# A nanobody on the helical face of sigma 70 region 1.1

The surface covered by this nanobody was made of short helices and their adjoining loops, with leucines and tyrosines lying beside several aspartates. It belonged to an RNA polymerase sigma factor 70 region 1.1 domain-containing protein from Chloroflexota.

Target sequence: MSEQPSAPHELASPLARLFHIARQQGYLTYDDILAVMPEPDQDLDQLDRLYAALLAAGIPYGDASAFDEGAK

Starting nanobody (VHH) sequence: QVQLQESGGGTVQPGGSLKLSCSAAPEIVNSLRAMGWFRQAPGQEREFVAGIYVLGGRTYYADSVKGRFTISRDNAMNAVYLQMNSVKAEDTAVYYCAALPIGRRNIYGDEYDYWGQGTQVTVSS

Backbone model:
Amino acid sequence: MSEQPSAPHELASPLARLFHIARQQGYLTYDDILAVMPEPDQDLDQLDRLYAALLAAGIPYGDASAFDEGAK
Amino acid sequence: QVQLQESGGGTVQPGGSLKLSCSAAPEIVNSLRAMGWFRQAPGQEREFVAGIYVLGGRTYYADSVKGRFTISRDNAMNAVYLQMNSVKAEDTAVYYCAALPIGRRNIYGDEYDYWGQGTQVTVSS
């Protein structure tokens, strides 16, 4: 069964949208983050909140090559 | 414990080119905000050369190297590069790879916690 989105992605905060992706796939790639936060260096507070939340949830993140995204 | 490893230093003629490489240990790569290059000539303070954000890849340069040097990163290889073009005698220095951890903000300054051992670049006619 697929996960139900909690809200339309246009209305959700960047962090909420990223956690939806992370819960679906079990990790978060840098490309996933950039798709939601295209200029992350312009809001380092938001980015640091994301990193802290991923660490607290035990969700790994990094370059897509670390997660073998060719296989689901 | 070697966390950053530079390579590619050497002697180059004025106006010539050289490419420096730096690899980051896998253990630290996901804790970094940025990687960068600093340099130190004899009798001088270490100075910022170039930096790149891990996420998004925005780059920053010291005014003295803008237009001549290019920093880039290979995310899959956990590596950062410095392409040095149109080199001048004033570029002679030991070049250090450095890494800025998440939680630090100043890409130009002394908040870099990880440092390589340095690689010598000599520009001689």

Nothing here was measured: the structures were predicted, and every statement about binding was inferred from them. Residues were numbered sequentially along each chain, without an antibody numbering scheme. All mutations were in the binder, and each variant was built on and compared with the baseline, the best design up to that point.

## CDR2 and the charged contacts

The first variant was L55Y+R105Y. In CDR2, binder Leu55 had nestled among target Tyr30, Ile33, Leu34, Pro40 and Leu47, while Arg105 in CDR3 had rested on target Leu44 and formed salt bridges with Asp45 and Asp48. The variant was predicted to bind far worse and could not be placed reliably on the target. Tyrosine may have been too bulky for the leucine's site, although the lost charge at 105 could also have mattered.

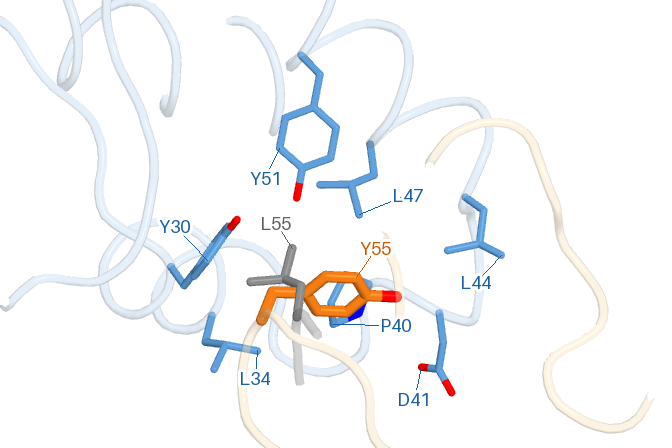
L55Y is shown near target Tyr30, Leu34, Pro40 and Leu47, with the old side chain gray, the new one orange and target residues blue. Only one of the repeated predictions is pictured each time, with dashes for its possible hydrogen bonds; a bond that most other predictions lack is treated as absent in the text.

R33P+Y60K replaced binder Arg33, which had touched target Leu44 and paired with Asp48, and binder Tyr60, which had hydrogen-bonded to target Asp41. By the model, binding became much less likely, and no dependable complex emerged. Proline lacks a charge and restricts the backbone, so it plausibly harmed CDR1, but its effect could not be separated from the lysine's.

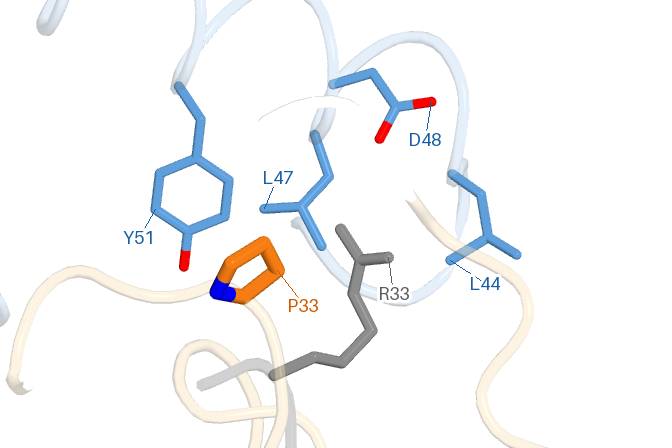
R33P is shown with target Leu44, Leu47, Asp48 and Tyr51.

In Y53I+R105P, the binder exchanged a tyrosine that had leaned on target Asp41 and the arginine that had bridged to Asp45 and Asp48. Predicted binding fell steeply. With the binder's position uncertain, new contacts could not be read; a missing ring in CDR2 and a stiffened, less positive CDR3 were both possible causes.

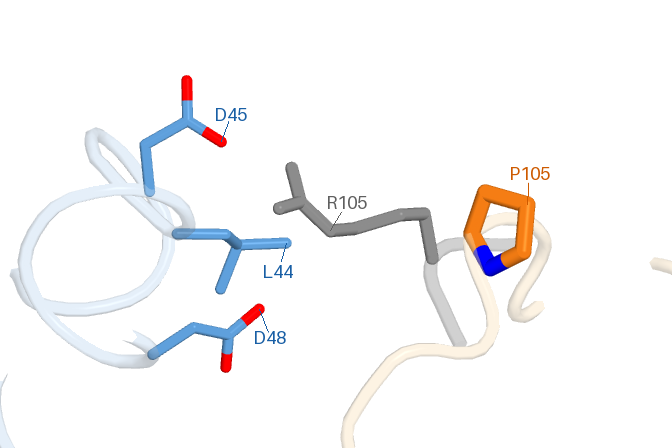
R105P is laid onto the earlier pose beside target Leu44, Asp45 and Asp48.

S31I+R33K altered CDR1, where Ser31 had made no lasting contact and Arg33 had met target Leu44 and Asp48. This variant was predicted to bind better and became the baseline. Lys33 kept the salt bridge to target Asp48 but lay against Leu47, while binder Ile31 found no steady partner. In CDR2, Tyr53 reached target Leu44, Leu55 reached target Tyr51, and the Gly57 backbone bonded to target Asp41; binder Asn30 lost its hydrogen bond to target Tyr30. The shorter lysine may have let CDR2 settle closer, though neither mutation was tested alone.

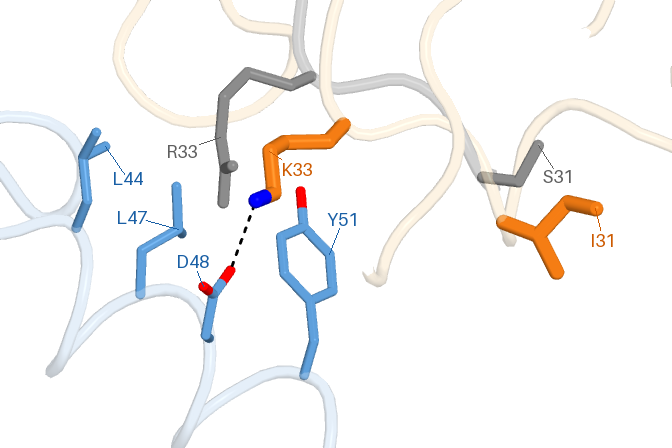
S31I+R33K appears with target Leu44, Leu47, Asp48 and Tyr51.

## Around target Asp41 and the neighboring helix

Y53F removed only the hydroxyl from a binder ring that had lain against target Asp41, Leu44 and Leu47. The model rated the variant more likely to bind, and it was carried forward. Phe53 kept the same neighbors, binder Arg58 gained a hydrogen bond to the backbone of target Asp41, and binder Arg105 eased away from target Leu44. A hydroxyl is costly to bury without a good partner, which probably favored the plain ring beside the leucines.

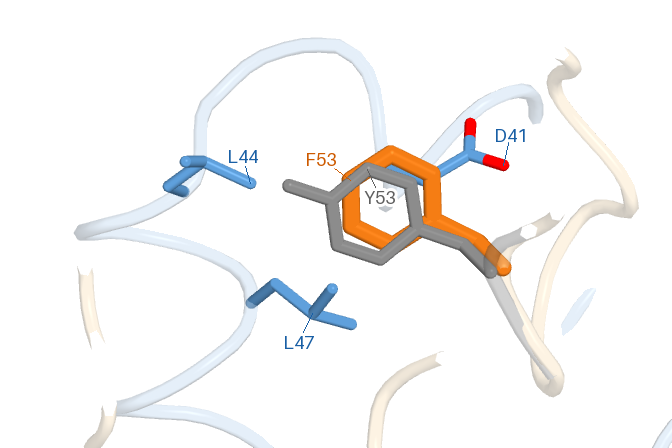
Y53F is shown among target Asp41, Leu44 and Leu47.

G56Y+R58K changed two CDR2 residues. Gly56 had only grazed target Leu34, Pro40 and Asp41, whereas Arg58 had lain along Asp41 and hydrogen-bonded to it through both backbone and side chain. The variant was predicted to bind much worse. Tyr56 pressed against the glycine's former neighbors and Lys58 formed a salt bridge with Asp41, but binder Gly57 lost its bond to that aspartate and Phe53 left target Leu47. The added contacts seemingly came at the expense of the loop's fit.

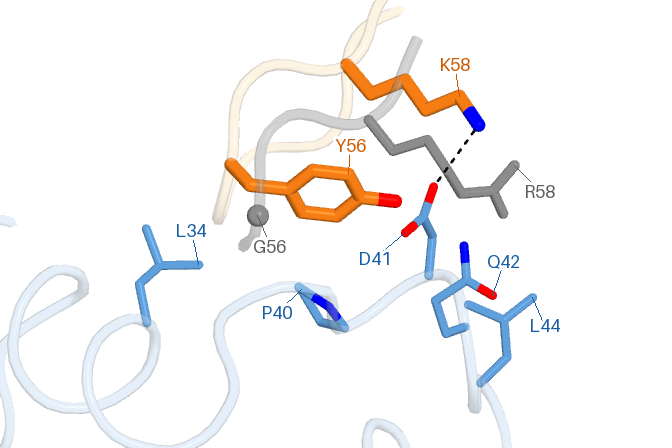
G56Y+R58K is drawn beside target Leu34, Pro40, Asp41 and Gln42.

R104M+R105K replaced two CDR3 arginines, the first of which had brushed target Asp48 and the second, by now, only skimmed Leu44 and Asp45. Predicted binding was about the same, and the baseline stayed. Met104 remained peripheral, Lys105 made salt bridges with target Asp45 and Asp48, and framework Asn75 lost touch with target Tyr30. Ion pairs at an interface's edge compete with water, which may explain why these brought no net gain.

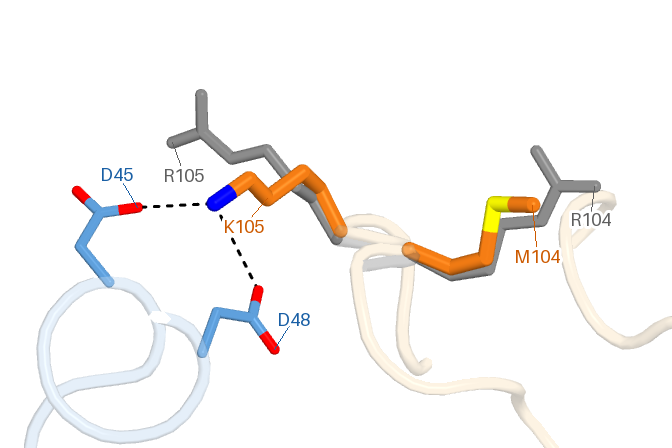
R104M+R105K is shown near target Asp45 and Asp48.

F53M+R58Y exchanged the binder ring that had covered target Asp41, Leu44 and Leu47, together with the arginine that had held Asp41. The result was less likely to bind, by the model. Met53 retained only Asp41. Tyr58 kept its own backbone bond and touched target Gln42, but lacked arginine's bond to the target backbone. Either the thinner hydrophobic contact or that missing bond could have been responsible.

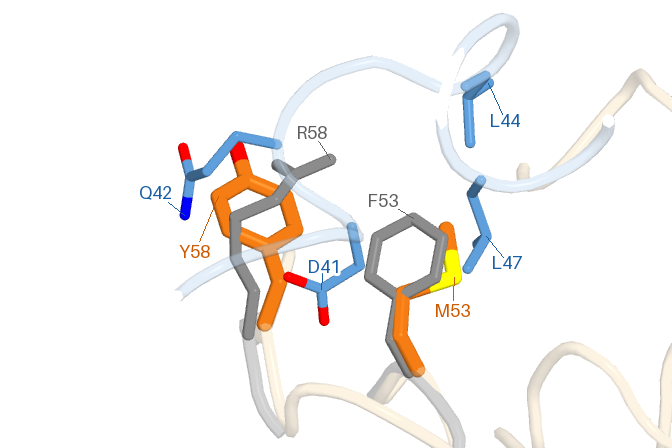
F53M+R58Y appears with target Asp41, Gln42, Leu44 and Leu47.

In K33R+R58G, binder Lys33, which had contacted target Leu47, Tyr51 and Asp48, reverted to arginine, and binder Arg58 gave up the side chain that had lain along target Asp41. A large drop in predicted binding followed. Arg33 still paired with Asp48 but returned to Leu44, and Gly58 scarcely reached Asp41. Binder Phe53 lost target Leu44 and Leu47, and binder Leu55 lost target Tyr51, suggesting that the pair had loosened the hydrophobic center.

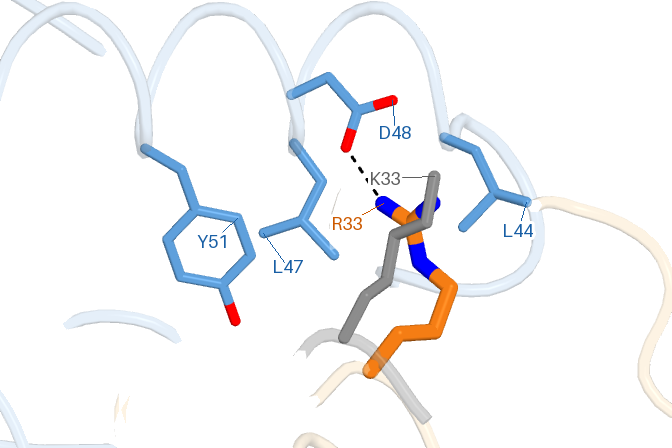
K33R is drawn with target Leu44, Leu47, Asp48 and Tyr51.

## The surface around target Tyr30 and Tyr51

L32W enlarged a CDR1 leucine that had made only glancing contact with target Tyr51. The variant was far less likely to bind, by the model. Trp32 touched Tyr51 just as lightly, so the contacts did not explain the loss. The large indole might have disturbed the loop itself.

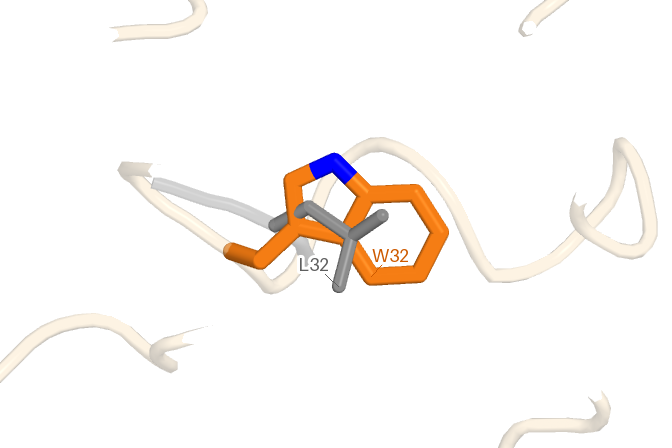
L32W is shown with no target residue close enough to draw.

L55F+G56D altered binder Leu55, until then surrounded by target Tyr30, Ile33, Leu34, Pro40, Leu47 and Tyr51, and binder Gly56, which had skirted Leu34, Pro40 and Asp41. Binding was predicted to be far worse, and the model found no trustworthy arrangement. Phenylalanine may have overfilled the site, as tyrosine may have earlier, and the new aspartate could have been repelled by target Asp41.

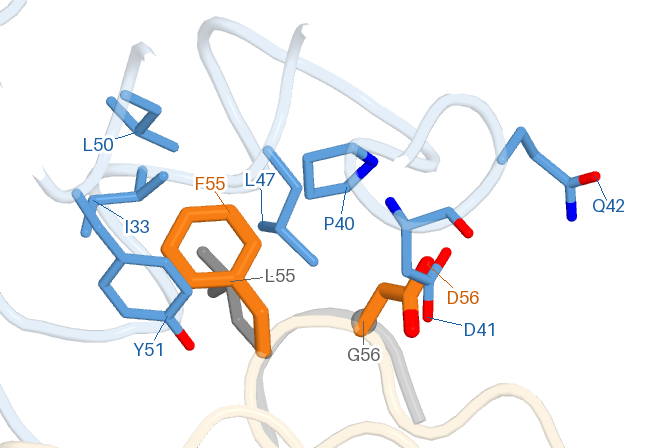
L55F+G56D is laid onto the earlier pose near target Ile33, Pro40, Asp41 and Leu47.

V54I+I102Y enlarged binder Val54, which had rested on target Tyr30, and binder Ile102, which had rested on target Tyr51. Predicted binding improved, and both mutations entered the baseline. Ile54 stayed on Tyr30, while Tyr102 extended across target Tyr51, Ala52 and Leu55. The backbone of binder Leu32 gained a hydrogen bond to Tyr51, which the binder's own Leu55 no longer contacted. The ring's wider coverage of the helix was a likely benefit, although Ile54 may have contributed.

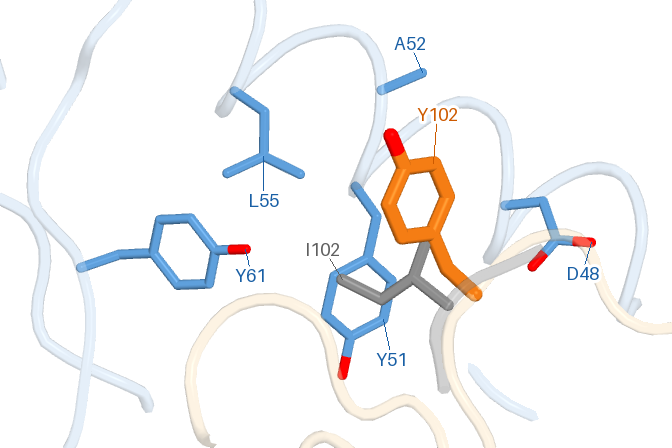
I102Y is shown with target Asp48, Tyr51, Ala52, Leu55 and Tyr61.

L32F+D113S changed binder Leu32, whose backbone now bonded to target Tyr51, and binder Asp113, which had no regular target partner. The prediction hardly moved, and neither mutation was kept. Neither new residue held a steady contact. Binder Tyr102 traded target Ala52 and Leu55 for Leu47, and binder Lys33 lay less closely against Asp48. The rearranged contacts may have roughly balanced out.

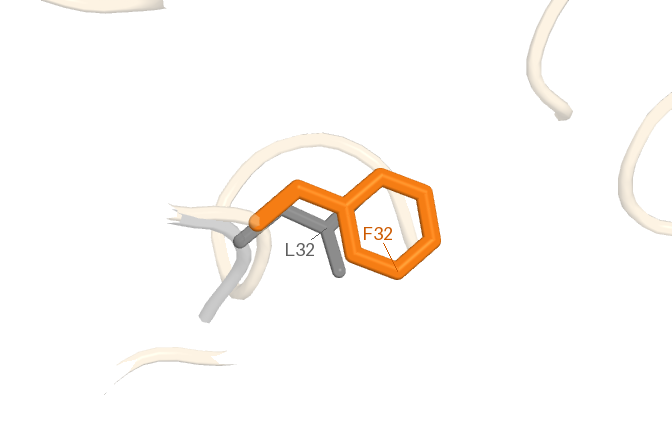
L32F appears without target residues, none being near enough to draw.

I54A+Y102W shrank the binder side chain on target Tyr30 and enlarged the one spanning target Tyr51, Ala52 and Leu55. The model judged binding much less likely and gave no reliable orientation. Alanine may have been too short to reach Tyr30, or tryptophan too broad for the helix surface.

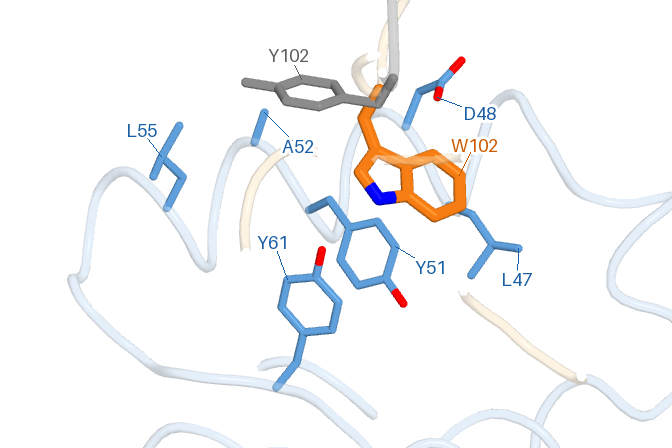
Y102W is drawn near target Leu47, Tyr51, Ala52 and Leu55.

K33R+Y102D replaced the binder lysine that had lain against target Leu47 and paired with Asp48, along with the tyrosine covering target Tyr51, Ala52 and Leu55. This variant was predicted to bind far worse. Arg33 kept the salt bridge but again moved to Leu44, and Asp102 retained only Tyr51. CDR2 gained some contacts, yet binder Asn30 and Leu32 lost their backbone bonds to target Tyr61 and Tyr51, respectively. A carboxylate probably suited this nonpolar patch on an acidic target poorly, and the arginine may have added to the harm.

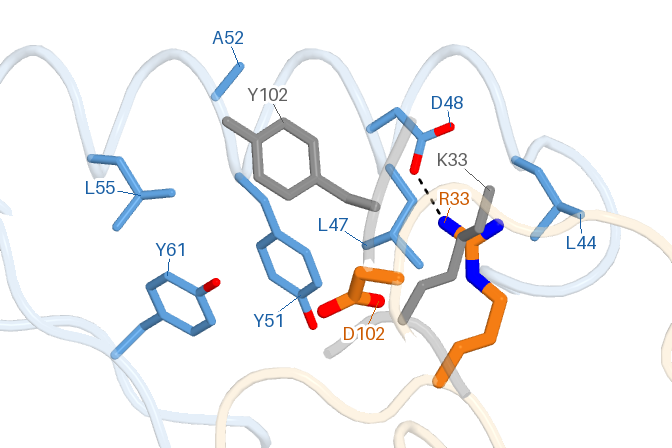
K33R+Y102D is shown with target Leu44, Leu47, Asp48, Tyr51, Ala52 and Leu55.

## The margins of the interface

I107S put a small polar residue in place of a CDR3 isoleucine that had only brushed target Leu44. Predicted binding dropped sharply. Ser107 made no persistent contact, the binder shifted on the target, and its Phe53 lost target Leu47. Ile107 may therefore have supported the binding loops in a way that its slight direct contact did not reveal.

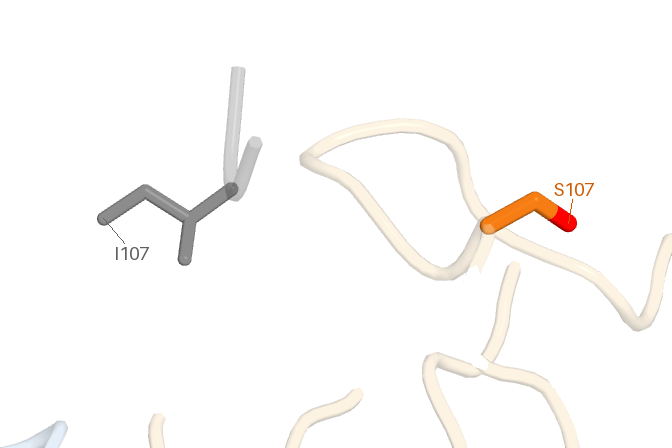
I107S is shown with the old binder laid onto the new pose and no target residue close enough to draw.

G57K+R58S changed two binder residues whose backbones had bonded to target Asp41, with the arginine side chain also gripping that residue. The variant was predicted to bind worse. The bonds from both backbones survived, and Ser58 hydrogen-bonded to target Asp41 and Gln42. Binder Leu55 gained target Leu47 and Tyr51 but left Pro40. Serine perhaps could not replace arginine's long contact with Asp41, though losing a flexible glycine may also have mattered.

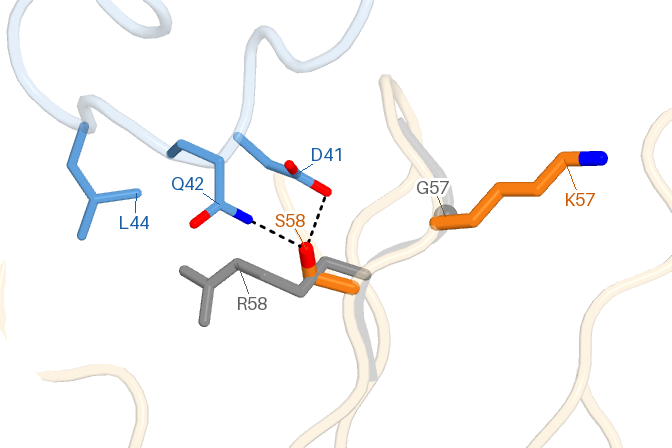
G57K+R58S appears beside target Asp41, Gln42 and Leu44.

L32F, on its own, replaced the binder leucine whose backbone had bonded to target Tyr51. It was about as likely to bind as the baseline, by the model, and was not adopted. As in L32F+D113S, Phe32 had no stable contact, binder Tyr102 moved from target Ala52 and Leu55 to Leu47, and binder Lys33 loosened against Asp48. The match suggested that D113S had done little. Position 32 thus tolerated phenylalanine, whereas the larger tryptophan had fared badly on an earlier baseline.

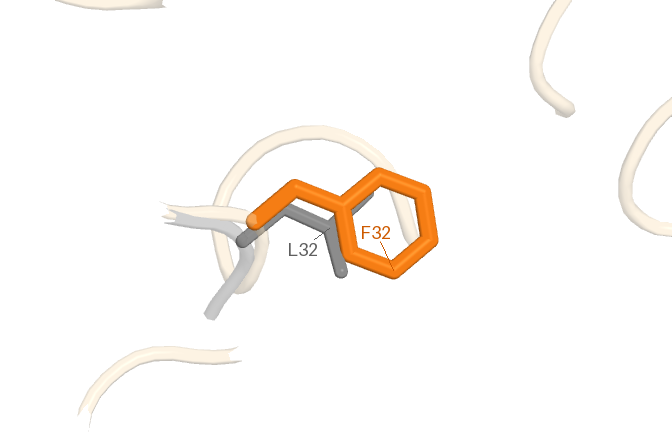
L32F is shown alone, with no target residue near enough to include.

## The whole interface

The best design carried S31I+R33K+Y53F+V54I+I102Y and was predicted to bind far better than the starting nanobody.

Final sequence: QVQLQESGGGTVQPGGSLKLSCSAAPEIVNILKAMGWFRQAPGQEREFVAGIFILGGRTYYADSVKGRFTISRDNAMNAVYLQMNSVKAEDTAVYYCAALPYGRRNIYGDEYDYWGQGTQVTVSS

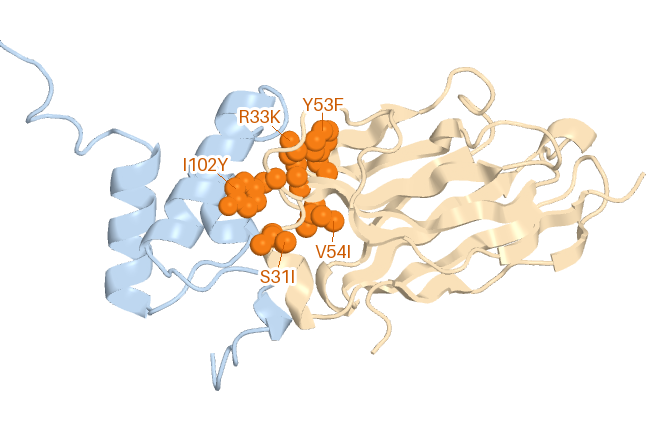
The final complex is shown with the target pale blue, the binder pale orange and the side chains that differ from the start as orange spheres.

The predictions favored a closely fitted hydrophobic center. In CDR2, this meant a hydroxyl-free ring at 53 against target Leu44 and Leu47, a branched aliphatic residue at 54 on target Tyr30, and leucine at 55 among target Tyr30, Ile33 and Pro40. In CDR3, they favored tyrosine at 102 across target Tyr51, Ala52 and Leu55, and the retention of isoleucine at 107. The preferred polar anchors were binder Lys33 on target Asp48, and the binder's Gly56, Gly57 and Arg58 segment around target Asp41.

The predictions disfavored tryptophan at binder position 32 and serine at 107, although both positions made little side-chain contact with the target. On the less certain evidence of paired mutations, they also disfavored aromatic residues at 55, replacements at 56 to 58, proline at 33 or 105, a return to arginine at 33, and aspartate or tryptophan at 102. Despite the target's acidity, added salt bridges were not enough to improve predicted binding; the gains came with modest changes that kept the central contacts and extended them.